Tuning a minibinder against a Paracoccus BLUF domain protein

The starting design is a 65-residue minibinder that lays its fourth strand alongside a strand of its target, a BLUF domain-containing protein from Paracoccus. All structures and binding effects here are model predictions, so experiments might show something different.

Target sequence: MTSDLADIEGLAYYLYRSAARPGLNGEDLQLILSSARRRNQSLGLTGCLHHEDGLFFQWLEGPADGLREVVALLEADERHQDLLVLDQGALQHRRFQDWRMRFSDRDRASLMDWFAGSDSSTVHRGDYVGGVVAFMMSVTV

Starting binder: MKIIDAEVNGRRYRIYIFEPRKGYYSAEVDDFDTGLLTLLRAKSKEELEKKIAKVIKDDDFRIEN

Predicted structure:
Amino acid sequence: MTSDLADIEGLAYYLYRSAARPGLNGEDLQLILSSARRRNQSLGLTGCLHHEDGLFFQWLEGPADGLREVVALLEADERHQDLLVLDQGALQHRRFQDWRMRFSDRDRASLMDWFAGSDSSTVHRGDYVGGVVAFMMSVTV
Amino acid sequence: MKIIDAEVNGRRYRIYIFEPRKGYYSAEVDDFDTGLLTLLRAKSKEELEKKIAKVIKDDDFRIEN
């Protein structure tokens, strides 16, 4: 199972999924992205945010202290709900070091297409997490 | 997106009905008792309803407008 960030002192990561609040539009997304990039810069964080079909997927990485601060803010953020931690832990090297927050959406790449080239796909939660990670790393390349 | 919590024959599910896109409908059915997630795609709302109904074993399932 995933380790809690509380015990990590160095470089760490946090991967989550959440549901965007109903009615969130493109202007709202730009405000979210702008504030995230500013906050990431000040806390030494990098990452990727993917928005698709009303879901947010985000990988955040960097110094554990800064990451814990942002995680607390995410848990209180009214712009999403149903936050599900997919994975977290210590990190040996950054995956998104050139981006304060890389953004992708359905126009660039589709997570749903990544999992289901067919009409349906059934996966265990662990395989789902692995697939989400692989997808997010693919949009980096 | 709509989120529906359902219990069918003692099994607990969370159903995500995603925003439609260009002729496609999609959903995710999370089965809390097995840890399985079923990702579903369909060409119509009716087809998606039938696919969800099969996963949760509730032939009367309907997506409310």

Binder residues G35, L37, L39 and R41 form backbone hydrogen bonds with target R125, V123, S121 and D119, respectively. Binder M1 and F18 rest against target L55, and salt bridges extend the interface. Each variant builds on the current lead, meaning the best design so far.

1. Q: Is binding lost with M1I and L36S? Binder M1 touches target A19 and L55, while L36 lies against target T122 and H124. A: Yes, predicted binding declines, and the starting design stays. I1 keeps only target L55, and S36 makes no lasting contact. Reduced nonpolar coverage is the likely cost.

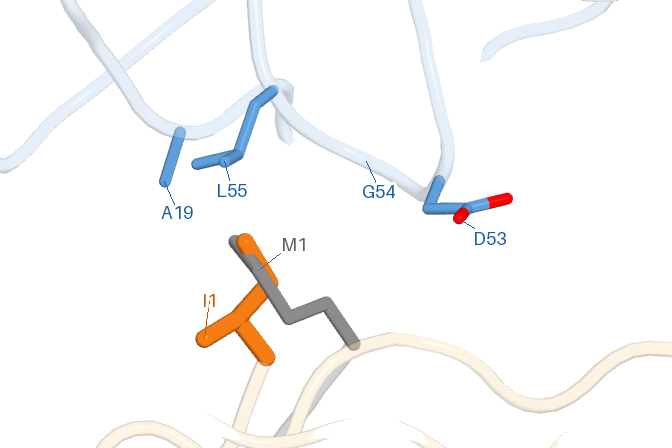
M1I near target A19, D53, G54 and L55, with the old side chain gray, the new one orange and target residues blue. Throughout, dashed lines are the polar contacts of just the one model drawn; only those that persist from model to model count as bonds in the text.

2. Q: Is R41K worth making? Binder R41 touches target M112 and D119 and forms a salt bridge with D113. A: Probably, yes. A gain in binding is predicted, making this the current lead. Lysine keeps the bridge and strand pairing, adds contact with target A116 and S118, and hydrogen-bonds to the G117 backbone. Its smaller tip may fit this site better.

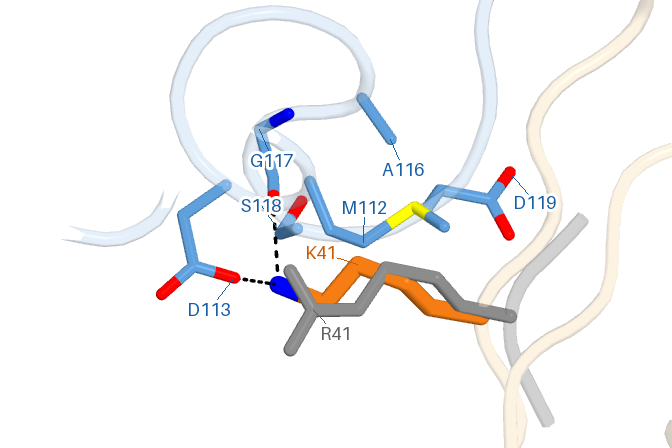
R41K among target M112, D113, A116, G117, S118 and D119.

3. Q: Are R21E and A27M together positive, negative or null for affinity? Binder R21 pairs with target D53 beside R106, while A27 grazes target M112. A: Strongly negative, the model predicts, so both are dropped. E21 hydrogen-bonds to the backbone of target D53 but replaces an attractive charge pair with a presumably repulsive one. M27 remains marginal to the interface.

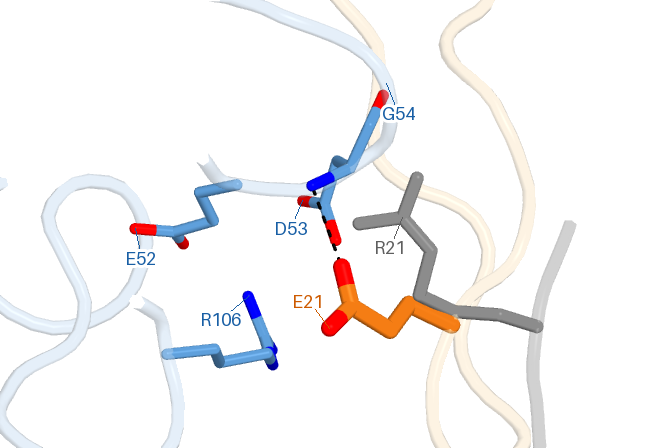
R21E near target E52, D53, G54 and R106, with the old binder overlaid on the new pose.

4. Q: Do E28N and G35E make a stronger binder or a weaker one? Binder E28 forms a salt bridge with target R17, and G35 bonds to the backbone of target R125. A: A stronger one is predicted, and both carry forward. N28 gives up the bridge, E35 adds packing against target H124 and R125, and binder Y16 gains a hydrogen bond to target R17. Either substitution could be responsible.

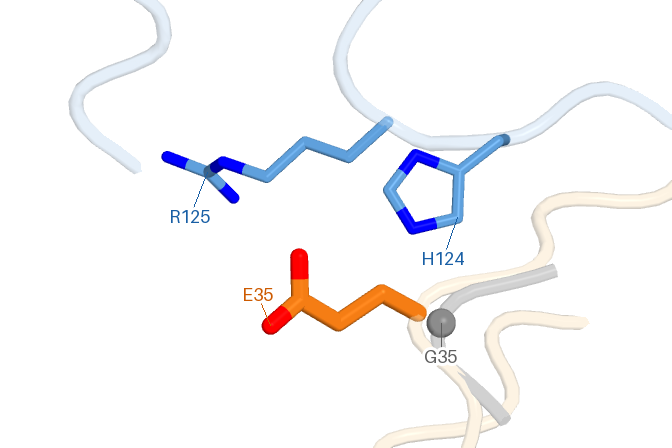
G35E beside target H124 and R125.

5. Q: How do R21F and A27Y look for binding? Binder R21 still pairs with target D53, and A27 skims target M112. A: Poor; predicted binding deteriorates sharply, and the current lead stands. F21 touches target R106 without the salt bridge, Y27 hardly engages, and binder Y16 loses target R17. Lost charge pairing or crowding at position 27 could explain it.

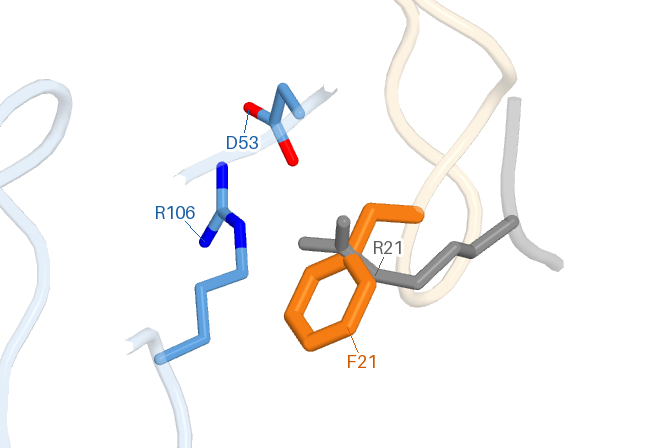
R21F beside target D53 and R106.

6. Q: Is binding lost with Y16F? Binder Y16 hydrogen-bonds to target R17 and D82 and touches L55. A: No, it is predicted to be preserved, and the current lead keeps tyrosine. Phenylalanine still lies against target R17 and L55, suggesting that the hydroxyl adds little.

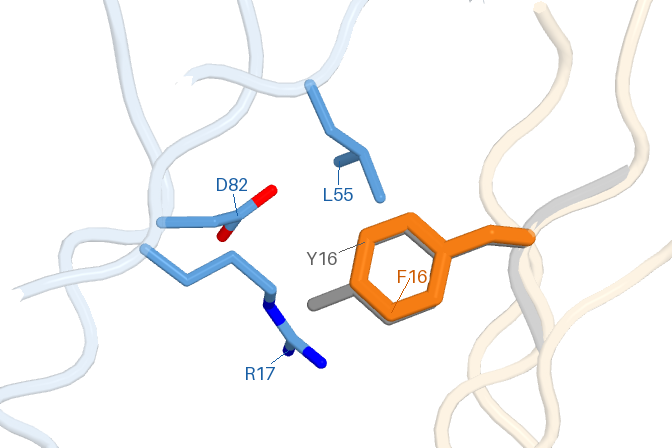
Y16F with target R17, L55 and D82.

7. Q: Is R14K worth it, given binder R14's salt bridge with target D82? A: Not for binding; no change is expected, so arginine stays. Lysine makes the same bridge, and either positive side chain appears to serve.

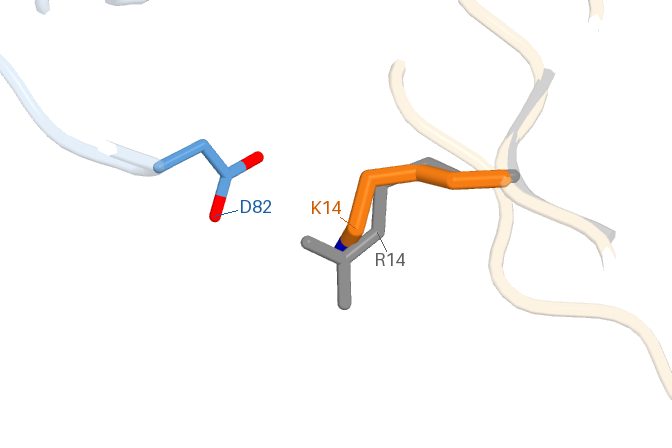
R14K next to target D82.

8. Q: Does E35Y rate as positive, negative or null for affinity? Binder E35 rests against target H124 and R125. A: Null is the prediction, so E35 remains. Tyrosine retains the backbone bond and contact with target H124, which suggests that negative charge is dispensable here.

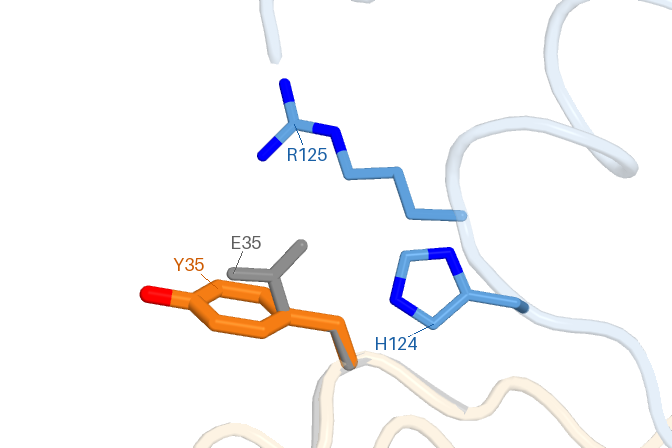
E35Y beside target H124 and R125.

9. Q: Is the F18Q, L37I variant stronger or weaker than the current lead? Binder F18 touches target D53, L55 and M112, and L37 meets target R125 and Y128. A: Neither; modelled binding is equivalent, and nothing carries forward. Contacts with target M112 and R125 are shed, but Q18 and binder E19 hydrogen-bond to the target backbone at E52 and D53, perhaps compensating.

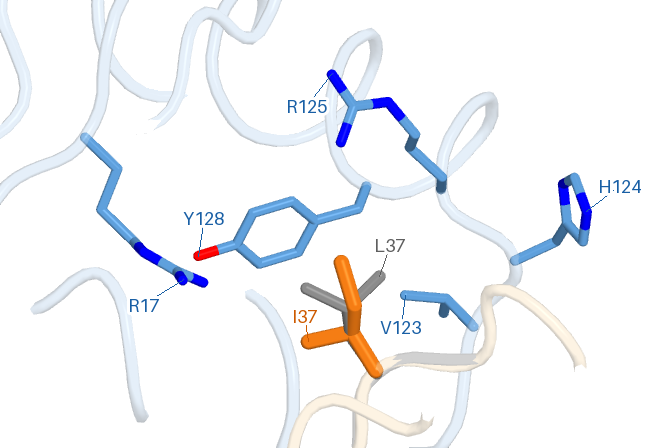
L37I with target R17, V123, H124, R125 and Y128.

10. Q: How do I3F and K51Y look? Binder I3 only brushes target A19 and Q81, while K51, on the binder's helix, pairs with target D119. A: Poor; computed binding weakens, and both are discarded. F3 reaches target Q81 and D82, but Y51 has no stable partner. The lost salt bridge may outweigh the added packing.

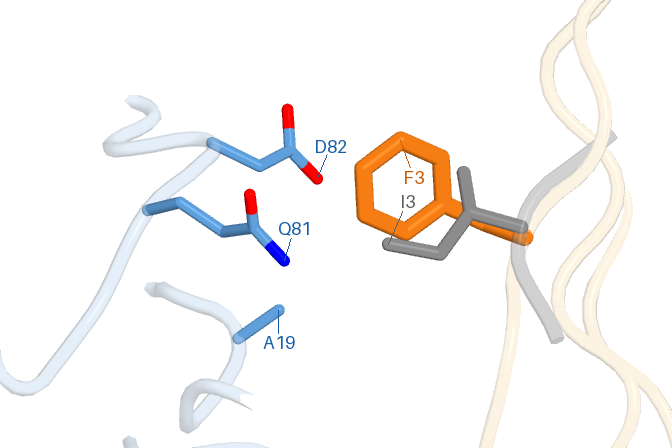
I3F near target A19, Q81 and D82.

11. Q: Is binding lost with Y16W and K51F? Binder Y16 contacts target R17, L55 and D82, and K51 bridges to target D119. A: Yes, predicted binding declines steeply, leaving the current lead in place. W16 adds target A19 but lacks tyrosine's hydrogen bonds, and F51 disengages. Since Y16F tolerates losing those bonds, the missing bridge or tryptophan's bulk is the likelier cause.

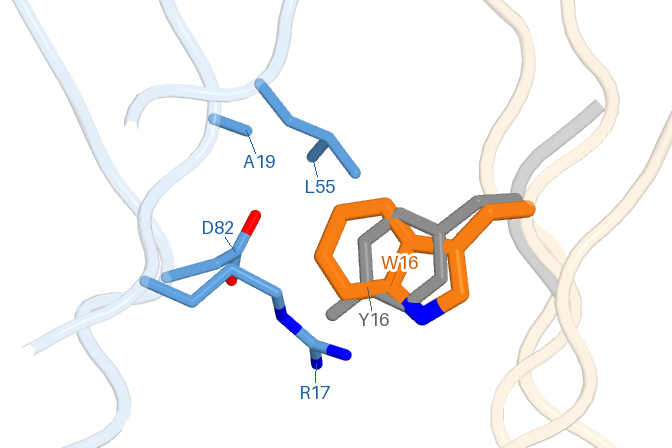
Y16W with target R17, A19, L55 and D82.

12. Q: Are L36F and L39F worth making? Binder L36 covers target T122 and H124, and L39 sits against target M112 and F115. A: Probably not; binding is predicted to fall sharply, so the leucines stay. F36 retains only target H124, while F39 contacts target F115 and A116 and loses the backbone bond to S121. The larger rings may disturb the strand pairing.

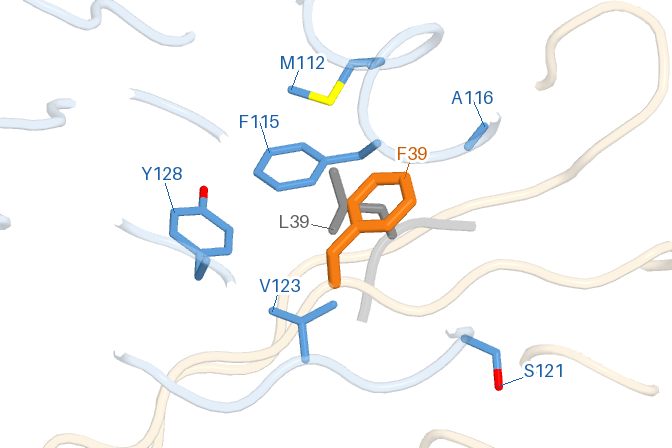
L39F among target M112, F115, A116, S121, V123 and Y128.

13. Q: Are Y24D and L37Y positive, negative or null for affinity? Binder Y24 touches target R106, and L37 lies against target R125 and Y128. A: Positive, by prediction, and both join the current lead. Y37 keeps leucine's contacts, reaches target L84 and hydrogen-bonds to R125, while D24 makes no persistent contact. Tyrosine's reach and polar tip plausibly help, though neither substitution is tested alone.

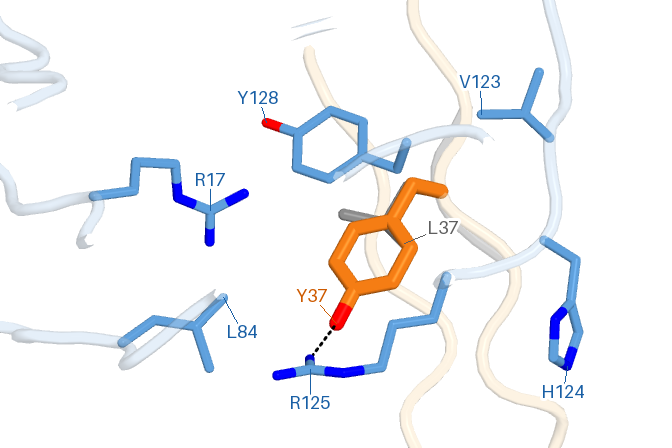
L37Y with target R17, L84, V123, H124, R125 and Y128.

14. Q: Do Y16L and E35L give a stronger binder or a weaker one? Binder Y16 engages target R17, L55 and D82, and E35 meets target H124 and R125. A: A weaker one is expected, so neither is kept. L35 preserves glutamate's contacts, but L16 scarcely reaches the target, and binder R21 loses its salt bridge. Removing the ring at position 16 is a plausible cause.

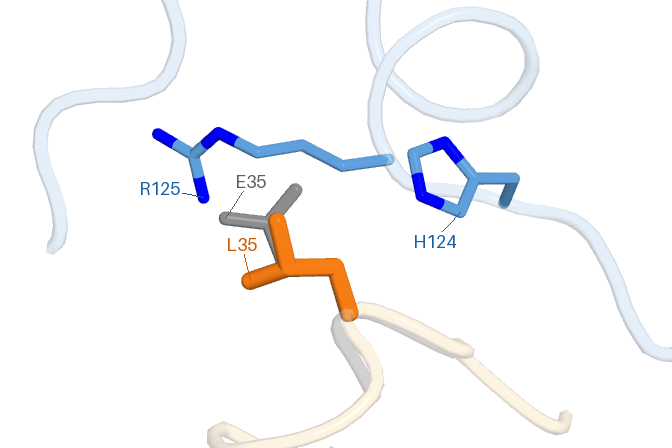
E35L beside target H124 and R125.

15. Q: How does K41G look for binding? Binder K41 contacts target M112, D113, A116, G117 and D119. A: Poor; modelled binding deteriorates, and lysine stays. Glycine keeps only the backbone bond to target D119, implying that the side chain's charge and packing contribute beyond strand pairing.

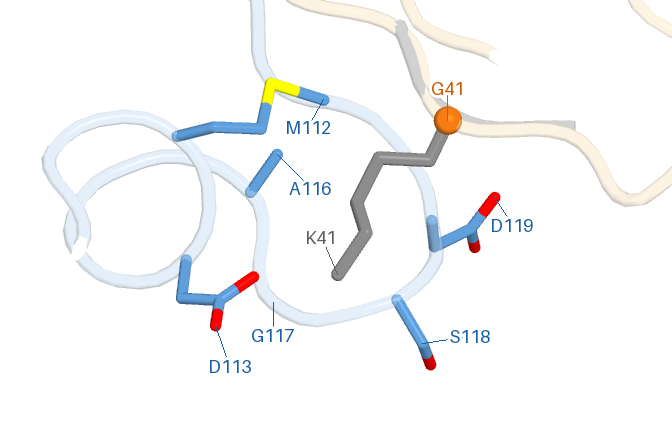
K41G among target M112, D113, A116, G117, S118 and D119.

16. Q: Is binding lost with R21D and E35T? Binder R21 contacts target D53 and R106, and E35 leans on target H124 and R125. A: Yes, a decline is predicted, and the current lead holds. D21 loses steady contact, and T35 retains just the backbone bond. Both the missing salt bridge and the reduced packing may matter.

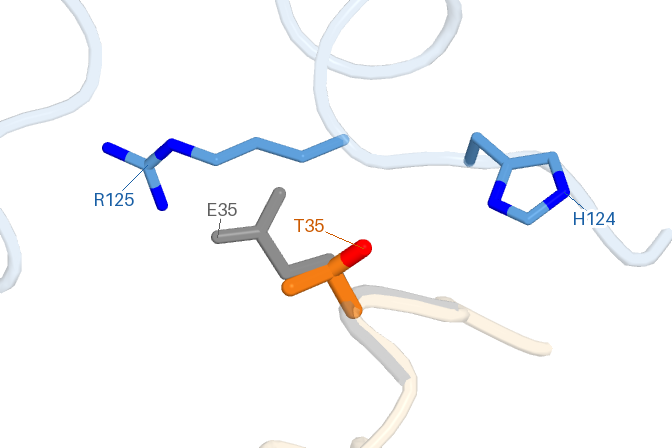
E35T beside target H124 and R125.

17. Q: Are Y37W and K41S worth it? Binder Y37 touches target L84, R125 and Y128, while K41 bonds to target D113, G117 and D119. A: Probably not; a large fall in binding is predicted, and neither is adopted. W37 adds target L86 but loses the hydrogen bond to R125, and S41 no longer reaches target D113 or G117. Extra packing apparently cannot replace these polar interactions.

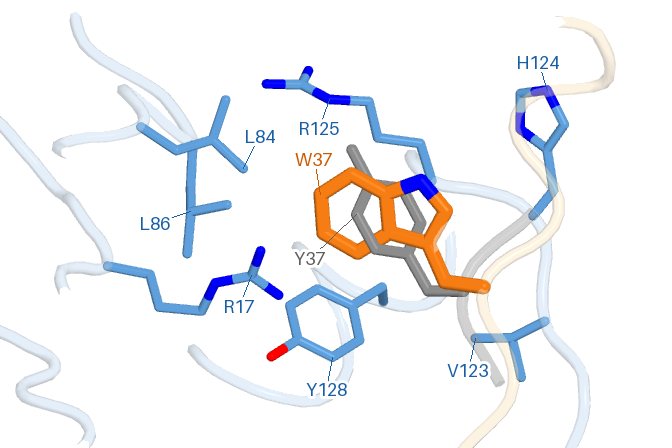
Y37W with target residues including L84, L86, R125 and Y128.

18. Q: Is E19D positive, negative or null for affinity? Binder E19 sits in a loop without consistent target contact. A: Null, the model suggests, so E19 stays. Aspartate also finds no partner, which probably explains why shortening the side chain matters little.

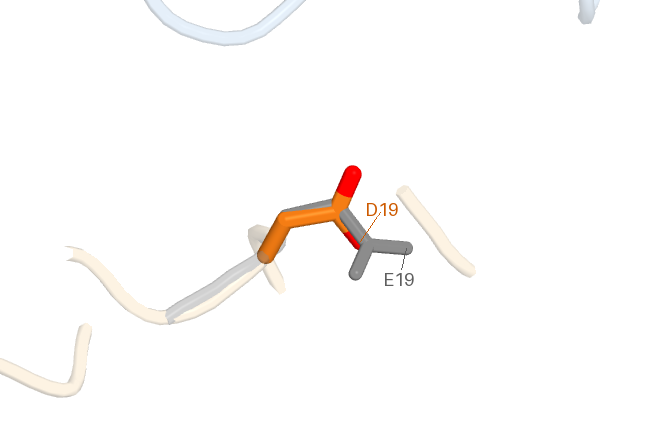
E19D, with no target residue close enough to be drawn.

The best design overall is variant 13, which carries Y24D, E28N, G35E, L37Y and R41K. It is predicted to bind far better than the start, with a confidently modelled interface.

Final binder: MKIIDAEVNGRRYRIYIFEPRKGDYSANVDDFDTELYTLLKAKSKEELEKKIAKVIKDDDFRIEN

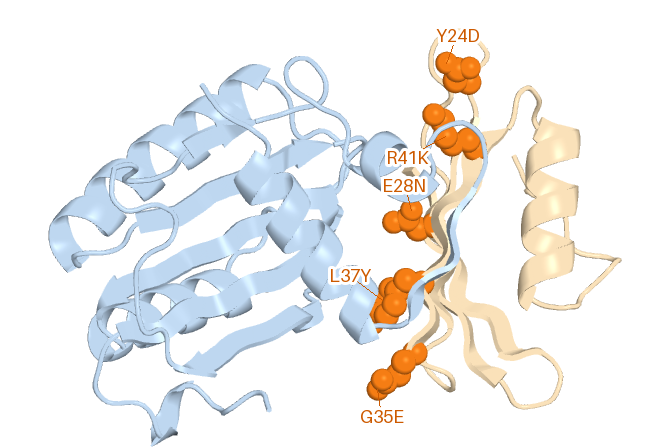
The final complex, with the target pale blue, the binder pale orange and side chains that differ from the start as orange spheres.

The predictions favor a binder strand paired with the target backbone from D119 to R125. Along that binder strand, they favor leucines at 36 and 39, tyrosine at 37 to reach target L84 and bond to R125, and lysine at 41 to engage target D113 and G117. Of the retained substitutions, only R41K shows its benefit in isolation. Binder position 35 accepts glutamate or tyrosine.

Elsewhere on the binder, the models favor methionine at 1, tyrosine or phenylalanine at 16, and positive side chains at 14, 21 and 51, facing target D82, D53 and D119. Mostly on the evidence of paired substitutions, they argue against removing the charges at 21 and 51, cutting back to small side chains at 36 or 41, and adding bulk at 27, 36 or 39.